# Antibody recognition of a charged surface on a helix-turn-helix protein

A surface rich in lysine and glutamate poses a difficult chemical problem for a binder. Its charged groups are already well solvated, and an antibody that covers them must compensate for the water it displaces. The site examined here, on a bacterial DNA-binding helix-turn-helix protein, was of this kind and spanned both helices and loops.

Target sequence: MSSFGDKVKKLRKEKGWSQDEFASKIGVHGRHIGKYENGSTMPNSETVIKMAKVFEVSTDYLLLGEGNANPTSKIRDQALLKEFEIVDQMNDKDREVIKSLIDAFIKKGRMEQVLGK

Starting antibody variable fragment: VH: EVQLLESGGGLVQPGGSLRLSCAASGFTFSFYRMSWVRQAPGKGLEWVSSISGYYGNTYYADSVKGRFTISRDNSKNTLYLQMNSLRAEDTAVYYCARGPLVPVGSGYAMGVWGQGTTVTVSS VL: QAVLTQPASLSASPGASASLTCTLRSGISVGDRFIYWYQQKPGSPPQYLLRYYSDSDKQQGSGVPSRFSGSKDASANAGILLISGLQSEDEADYYCMIAHSDAKVFGGGTKLTVL

The two are predicted to dock like this:
């Protein structure tokens, strides 16, 4: 079961924070963190927004699970985002080939629209 | 090609100031956490400071807190480190490092590094 | 006490395995931390090798050979970098790193010599 509490706990551990450190950053008592992480209590919307800010993720990721975790990206397909991360790390020649392929496919689609297909 | 190019290092007297720059190219700069890491001559690595891409959250090592300021200009693809009240122990090569495309649980891996710029603090 | 402790040096033969340790100080459990590993050769910047939290949550750096792997020794409160099938180009300095509070903390580094 992928839960809000499990994501919060994993993100906190990635930051290397104790529960008390995390509580201080979002303005709650440390006892609340344990309850949020085990799922016995759901934080209010203000607290979720603070969590998203300090974790540097979207509120959609925290609340809905399979949404985009990167708050600067509007791309919702997580598998596609991971593939673009791999492409971004390629050498320049390979990256330019992939960019050219994407551009060609976009231009093909525009041409089909102009021709009434 | 992904490139990070540091500049602004030099010789400075104790108490002086320097501003380091890191010019980034070949990637969408605003999506990445950026860091400064330094290495004193013959010594190990020491993390100095980080800044997030979206929220602009800043983090500092205790050894530099209050003296150093990290910033970024996403329109210029440039990371900065303003260093004030410099001390002899700040002498090091300063590296600019790119974190992962955040955050798909990738944490704090610094996968791309510049060549470094040398700061020498000497009377 | 240092947050992370690494032995200063380690020697191993070509073809053998080297086990590099990164010990966390008392009060910080290795089970609660992602352990990041970096390699640095003289005159070069560090290179990211891998991170390890558990066998189900780990990541190999881009282009890093599979003979590099991470693990943990809970009884020693340590992260482990295992390098199997040692080659002469593996001679380098190796640093571990963790996130702790708001900081990133490196170990002191281990110089691996391949003789």
């Amino acid at each position: 079961m992928s839960s809000f509490g499990d994501k919060v706990k994993k993100l906190r551990k990635e930051k290397g924070w104790s529960q008390d450190e995390f509580a201080s950053k979002i303005g709650v008592h440390g006892r609340h963190i344990g309850k949020y992480e085990n799922g016995s209590t759901m934080p209010n919307s203000e607290t979720v927004i603070k969590m998203a800010k300090v974790f540097e993720v979207s509120t959609d990721y925290l609340l809905l699970g399979e949404g985009n975790a990167n708050p600067t990206s509007k791309i919702r397909d997580q598998a596609l985002l991971k593939e673009f991360e791999i492409v971004d790390q390629m050498n320049d020649k390979d990256r330019e080939v992939i960019k050219s392929l994407i551009d060609a496919f976009i231009k093909k689609g525009r041409m089909e629209q102009v021709l009434g297909k | 090609e992904v490139q990070l190019l540091e500049s602004g290092g030099g010789l400075v007297q104790p108490g002086g100031s320097l501003r380091l720059s890191c010019a980034a190219s070949g990637f969408t700069f605003s999506f990445y956490r950026m860091s400064w890491v330094r290495q004193a001559p013959g010594k190990g690595l020491e993390w100095v400071s980080s800044i997030s891409g979206y929220y602009g959250n800043t983090y500092y090592a205790d050894s530099v807190k209050g003296r150093f300021t990290i910033s970024r200009d996403n329109s210029k693809n440039t990371l900065y480190l303003q260093m004030n009240s410099l001390r002899a122990e700040d002498t090091a090569v300063y590296y600019c490092a790119r974190g992962p495309l955040v955050p798909v649980g990738s944490g704090y891996a610094m996968g791309v590094w510049g060549q470094g710029t040398t700061v020498t603090v000497s009377s | 006490q240092a947050v992370l402790t690494q032995p200063a040096s380690l020697s191993a033969s070509p073809g053998a395995s080297a086990s590099l340790t990164c010990t966390l100080r008392s009060g910080i459990s290795v089970g609660d931390r992602f352990i990041y590993w970096y390699q640095q050769k003289p005159g070069s910047p560090p290179q990211y090798l891998l991170r390890y939290y558990s066998d189900s949550d780990k990541q190999q750096g881009s282009g890093v050979p599979s003979r590099f792997s991470g693990s943990k020794d809970a009884s020693a409160n340590a992260g482990i970098l295992l390098i199997s099938g040692l080659q002469s180009e593996d001679e380098a300095d190796y640093y571990c790193m963790i996130a702790h509070s708001d900081a990133k903390v490196f170990g002191g580094g281990t110089k691996l010599t391949v003789l």

All structures and outcomes below were computed, and none rests on measured affinity. Residues were numbered sequentially along each chain, not by an antibody convention. Each mutant was made from, and compared with, the best design so far.

In the starting model, heavy-chain Arg33, Ser52, Tyr55 and Asn57 surrounded target Glu56. Light-chain aspartates formed salt bridges with target Lys10, Lys13 and Lys25, and both antibody chains met at target Glu14 and Lys15.

## CDR-H3 and CDR-L3

The first mutant carried heavy-chain Val102→Tyr, at a CDR-H3 position where valine only grazed target Asn70. The edit was predicted to stabilize the complex and was carried forward. In a shifted pose, the tyrosine lay against target Glu56, Val57 and Ser58. Heavy-chain Tyr59 also reached target Glu56, while heavy-chain Phe31 and Tyr54 lost their packing in the target's Pro71–Thr72 region. The larger ring probably filled space that valine could not reach.

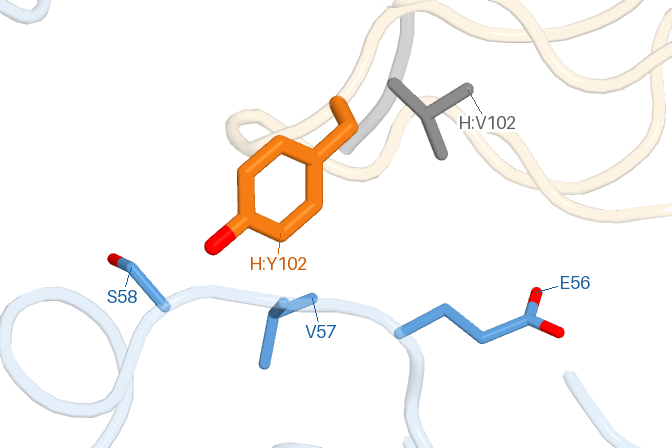
Heavy-chain Val102→Tyr, with the old side chain in gray, the new one in orange, and target Glu56, Val57 and Ser58 in blue. Each close-up shows one of several predicted models, with close polar atoms joined by dashes; a bond that most other predictions lack is treated as absent in the text.

Light-chain Asp102→Ile replaced a CDR-L3 aspartate that hydrogen-bonded to target Trp17 and formed a salt bridge with target Lys25. This mutant ranked far worse and was discarded. It could not be placed reliably on the target, so its contacts were unknown. Isoleucine offers neither a charge nor a side-chain hydrogen bond, which suggested that this polar patch needed the carboxylate.

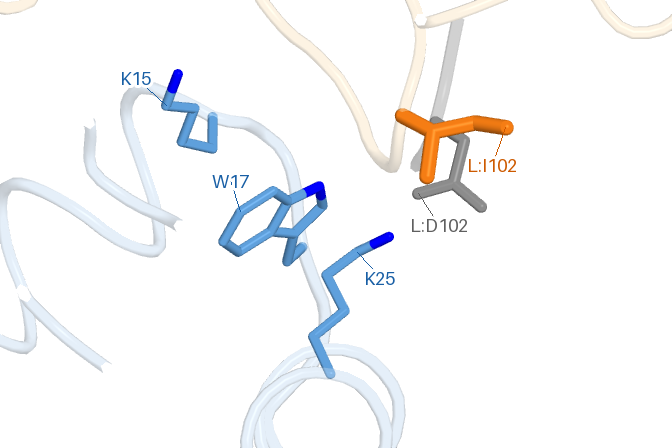
Light-chain Asp102→Ile with target Lys15, Trp17 and Lys25.

In CDR-H3, heavy-chain Tyr108→Ser removed a tyrosine that rested on target Lys15 and hydrogen-bonded to it. Predicted affinity was essentially unchanged, and tyrosine was retained. The serine merely brushed target Glu14. As the antibody moved, heavy-chain Pro103 gained a backbone hydrogen bond with target Ser58 and heavy-chain Val104 met target Tyr61, although some contacts with target Glu56 disappeared. The gains may have offset the losses.

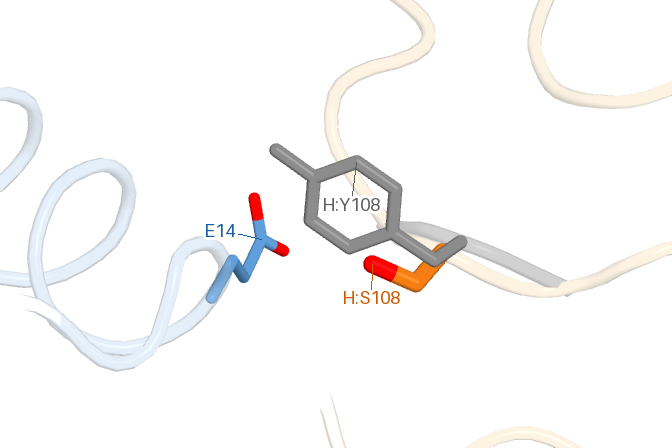
Heavy-chain Tyr108→Ser near target Glu14, with the earlier binder superimposed on the new pose.

The next mutant combined heavy-chain Pro103→Thr + light-chain Ala99→Val. The proline, in CDR-H3, had contacted target Ser58, and the alanine, in CDR-L3, had contacted target Lys15. The calculation favored the pair, and both edits were kept. Threonine made only glancing contact with target Ser58 and Tyr61, while valine stayed against target Lys15. In the altered pose, that lysine gained hydrogen bonds with heavy-chain Tyr59 and the backbones of light-chain Ser101 and Asp102, though the serine lost a bond to target Trp17. Closer engagement of the lysine was a plausible cause, but neither edit could be credited alone.

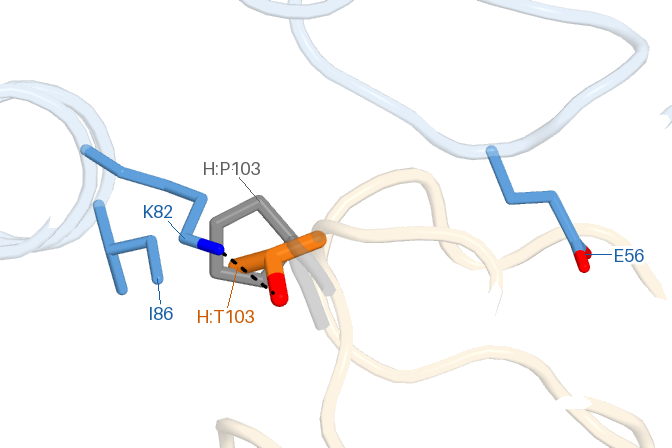
Heavy-chain Pro103→Thr with target Glu56, Lys82 and Ile86, the earlier binder overlaid on the new pose.

## Around target Glu14, Lys15 and Gly16

Light-chain Val99→Thr altered the newly introduced valine, which lay against target Lys15. The predicted effect was negative, so valine remained. Threonine still touched the lysine, but light-chain Ser101 lost its backbone bond to it, and light-chain Tyr53 lost its contacts with target Lys13. Because valine and threonine are similar in shape, the likely problem was polarity: a hydroxyl may suit the hydrocarbon stem of lysine less well than a methyl group.

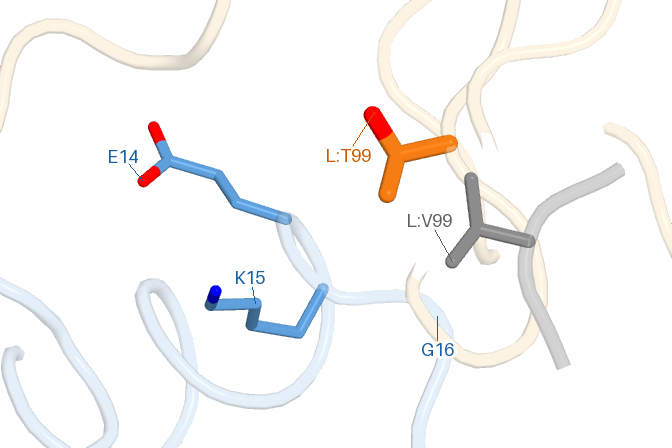
Light-chain Val99→Thr beside target Glu14, Lys15 and Gly16.

Heavy-chain Tyr108→Ser was then repeated in the updated background, where the ring leaned on target Glu14 and Lys15. This time the mutant ranked worse, and it was dropped. Serine again scarcely reached target Glu14. The pose changed, and target Lys15 lost hydrogen bonds with heavy-chain Tyr59 and light-chain Ser101, along with a salt bridge to light-chain Asp102. No compensating contacts appeared, suggesting that the cost of removing the ring depended on the surrounding sequence.

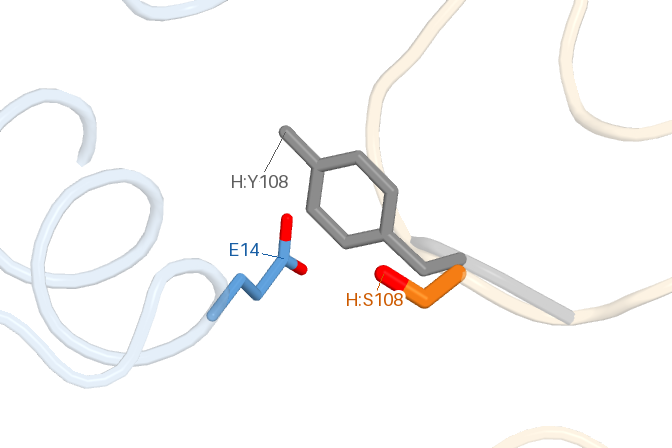
Heavy-chain Tyr108→Ser and target Glu14, with the preceding binder aligned to the new pose.

Light-chain Ser101→Glu changed a CDR-L3 residue whose backbone paired with those of target Lys15 and Gly16 and which also hydrogen-bonded to target Glu21. Predicted affinity decreased, and the edit was not kept. The glutamate found no consistent partner, and the displaced antibody lost other contacts, including the salt bridge from light-chain Asp32 to target Lys13. A longer, negative side chain probably fitted poorly next to the like-charged target Glu21.

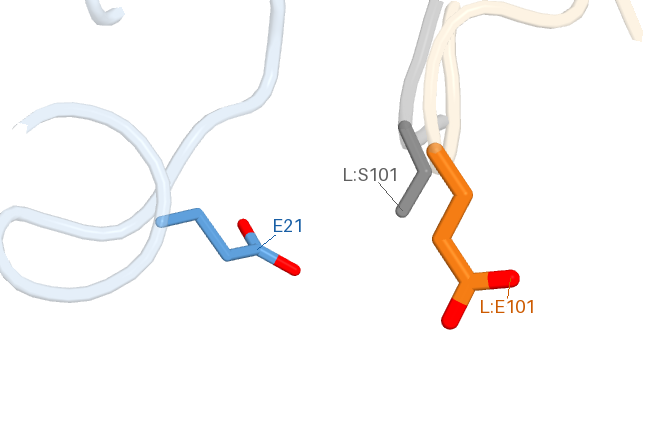
Light-chain Ser101→Glu near target Glu21, with the earlier binder superimposed on the new pose.

Light-chain Ser101→Trp placed an aromatic residue at the same position, where serine had engaged target Lys15, Gly16 and Glu21. It was strongly disfavored by the calculation, and serine stayed. Tryptophan preserved the backbone bond with target Lys15 but not the bonds to Gly16 and Glu21. The lysine also lost hydrogen bonds with heavy-chain Tyr59 and light-chain Asp102. Together, the two replacements suggested that this close approach of backbones required a small side chain.

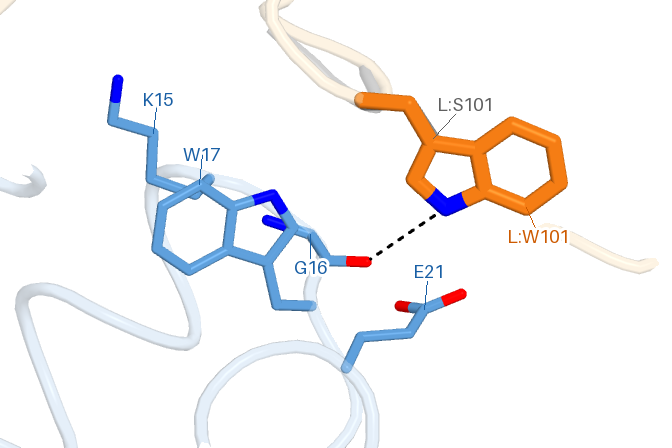
Light-chain Ser101→Trp with target Lys15, Gly16, Trp17 and Glu21, the earlier binder overlaid on the new pose.

With heavy-chain Tyr108→Pro, the ring covering target Glu14 and Lys15 was exchanged for proline. The edit was predicted to destabilize the complex greatly and was rejected. Proline hardly touched target Glu14. In the shifted pose, light-chain Ser101 lost its backbone pairing with target Lys15 and Gly16, and heavy-chain Tyr59 lost its bond to the lysine. Beyond removing the aromatic surface, proline may have constrained CDR-H3, which would explain a larger penalty than serine incurred.

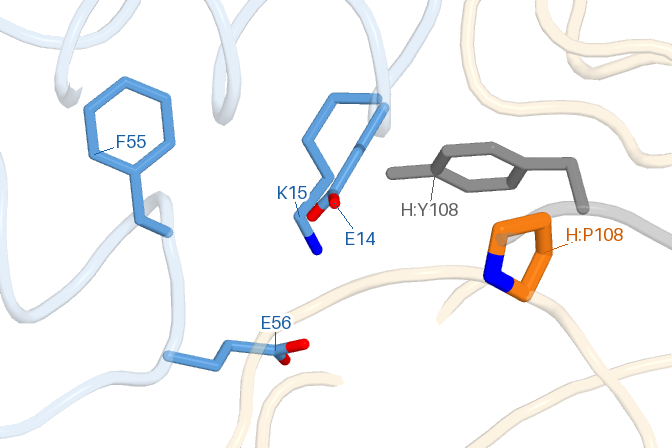
Heavy-chain Tyr108→Pro with target Glu14, Lys15, Phe55 and Glu56.

Light-chain Phe34→His modified a CDR-L1 ring that lay across target Lys10, Lys13 and Glu14. Predicted affinity decreased sharply, so phenylalanine was retained. Of these partners, histidine kept only Glu14. The antibody repositioned, gaining heavy-chain contacts with target Pro71, Thr72 and Asp88, while heavy-chain Tyr59 parted from target Lys15 and Glu56. The smaller, more polar ring probably covered the aliphatic portions of this helix less effectively.

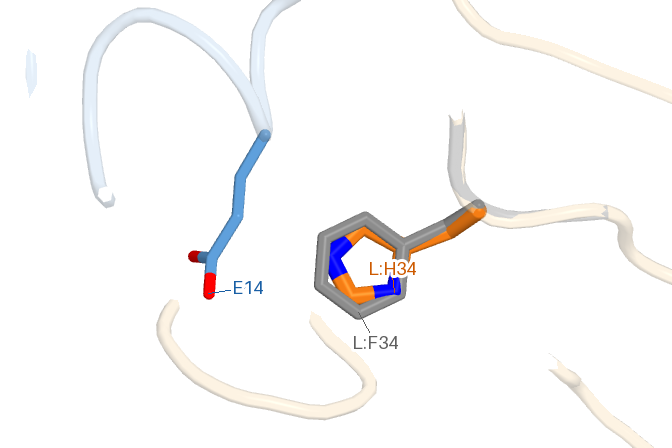
Light-chain Phe34→His beside target Glu14, with the preceding binder aligned to the new pose.

## The flanking loops and CDR-H3

Heavy-chain Tyr55→Asp + heavy-chain Gly105→Asp changed CDR-H2 and CDR-H3 together. The tyrosine had rested on target Ala52, Lys53 and Glu56 and hydrogen-bonded to the backbone of target Val57, whereas the glycine had only skimmed target Glu14. The predicted effect was strongly negative, and neither edit was kept. No dependable arrangement of the complex emerged. Lost aromatic packing and repulsion from the target's glutamates were both plausible causes, but the effects of the two edits could not be separated.

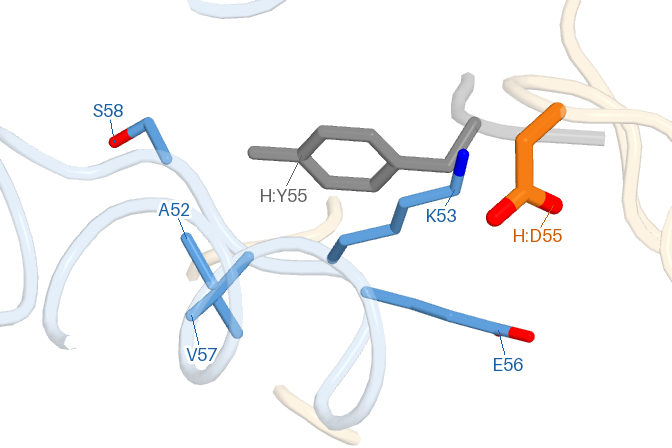
Heavy-chain Tyr55→Asp with target Ala52, Lys53, Glu56, Val57 and Ser58.

Light-chain Arg33→Tyr replaced a CDR-L1 arginine that made marginal contact with target Gly16. The mutant ranked better and became the best design so far. Tyrosine touched that glycine just as lightly, the pose shifted, and light-chain Tyr53 lost its contacts with target Lys13. The contacts therefore did not explain the gain. Removing a positive charge near a lysine-rich surface may have helped, although this remained conjecture.

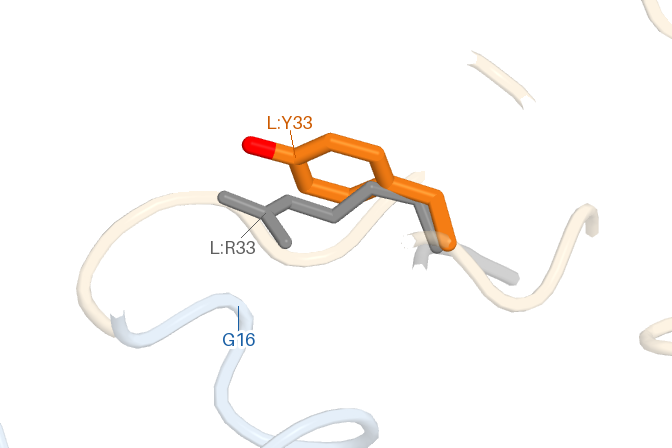
Light-chain Arg33→Tyr near target Gly16.

In CDR-H1, heavy-chain Phe31→Lys exchanged a ring that sat against target Thr72. The predicted effect was about neutral, and phenylalanine stayed. The lysine gave up that contact and only just reached target Asp88, which implied that packing at this position contributed little.

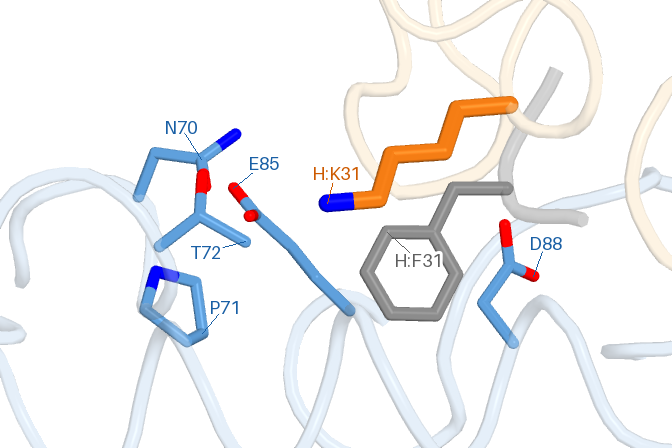
Heavy-chain Phe31→Lys with target Asn70, Pro71, Thr72, Glu85 and Asp88.

Heavy-chain Tyr108→Asn returned to the tyrosine that covered target Glu14 and Lys15 and, in this background, hydrogen-bonded to the lysine. The calculation disfavored the edit, and it was set aside. Asparagine formed a hydrogen bond to the backbone of target Glu14, but light-chain Val99 lost contact with that glutamate, and light-chain Asp102 lost its salt bridge to target Lys15. The new polar contact apparently could not replace the broad surface of the ring.

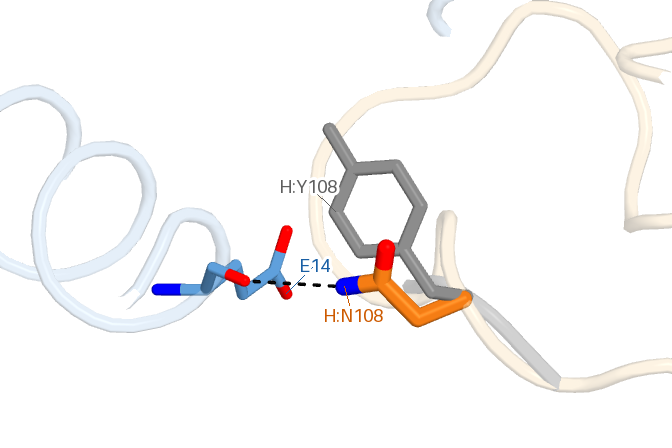
Heavy-chain Tyr108→Asn near target Glu14, with the earlier binder superimposed on the new pose.

## The interface as a whole

The best design overall carried heavy-chain Val102→Tyr + heavy-chain Pro103→Thr + light-chain Arg33→Tyr + light-chain Ala99→Val. It ranked far better than the starting antibody, and its interface was predicted with moderate confidence.

Final sequence: VH: EVQLLESGGGLVQPGGSLRLSCAASGFTFSFYRMSWVRQAPGKGLEWVSSISGYYGNTYYADSVKGRFTISRDNSKNTLYLQMNSLRAEDTAVYYCARGPLYTVGSGYAMGVWGQGTTVTVSS VL: QAVLTQPASLSASPGASASLTCTLRSGISVGDYFIYWYQQKPGSPPQYLLRYYSDSDKQQGSGVPSRFSGSKDASANAGILLISGLQSEDEADYYCMIVHSDAKVFGGGTKLTVL

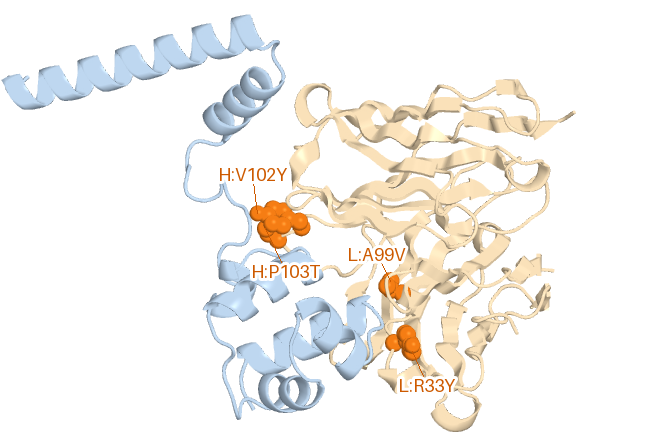
The whole final complex, with the target in pale blue, the binder in pale orange, and side chains that differ from the start as orange spheres.

The predictions favored a binder that engaged two patches on the target. Around target Glu56, they favored tyrosine over valine at heavy-chain position 102, alongside the ring of heavy-chain Tyr55 and polar contacts from the unedited heavy-chain Arg33, Ser52 and Tyr59. Along the target stretch from Lys10 to Lys25, they favored nonpolar or aromatic cover from light-chain Phe34 and Val99 and, in the later backgrounds, heavy-chain Tyr108. The same patch called for a small serine at light-chain position 101, where the backbones paired, and aspartate at light-chain position 102, facing target Trp17 and Lys25. Tyrosine was preferred to arginine at light-chain position 33 for uncertain reasons, and heavy-chain Thr103 was supported only as part of a pair.

The changes to avoid, by these predictions, were bulk or negative charge at light-chain position 101, a hydrophobic replacement for light-chain Asp102, added polarity at light-chain positions 34 and 99, loss of the aromatic ring at heavy-chain position 108, and aspartates introduced together at heavy-chain positions 55 and 105. For all the charge on this surface, the calculations favored aromatic and aliphatic packing against its long side chains, with polar groups placed where they had a definite partner.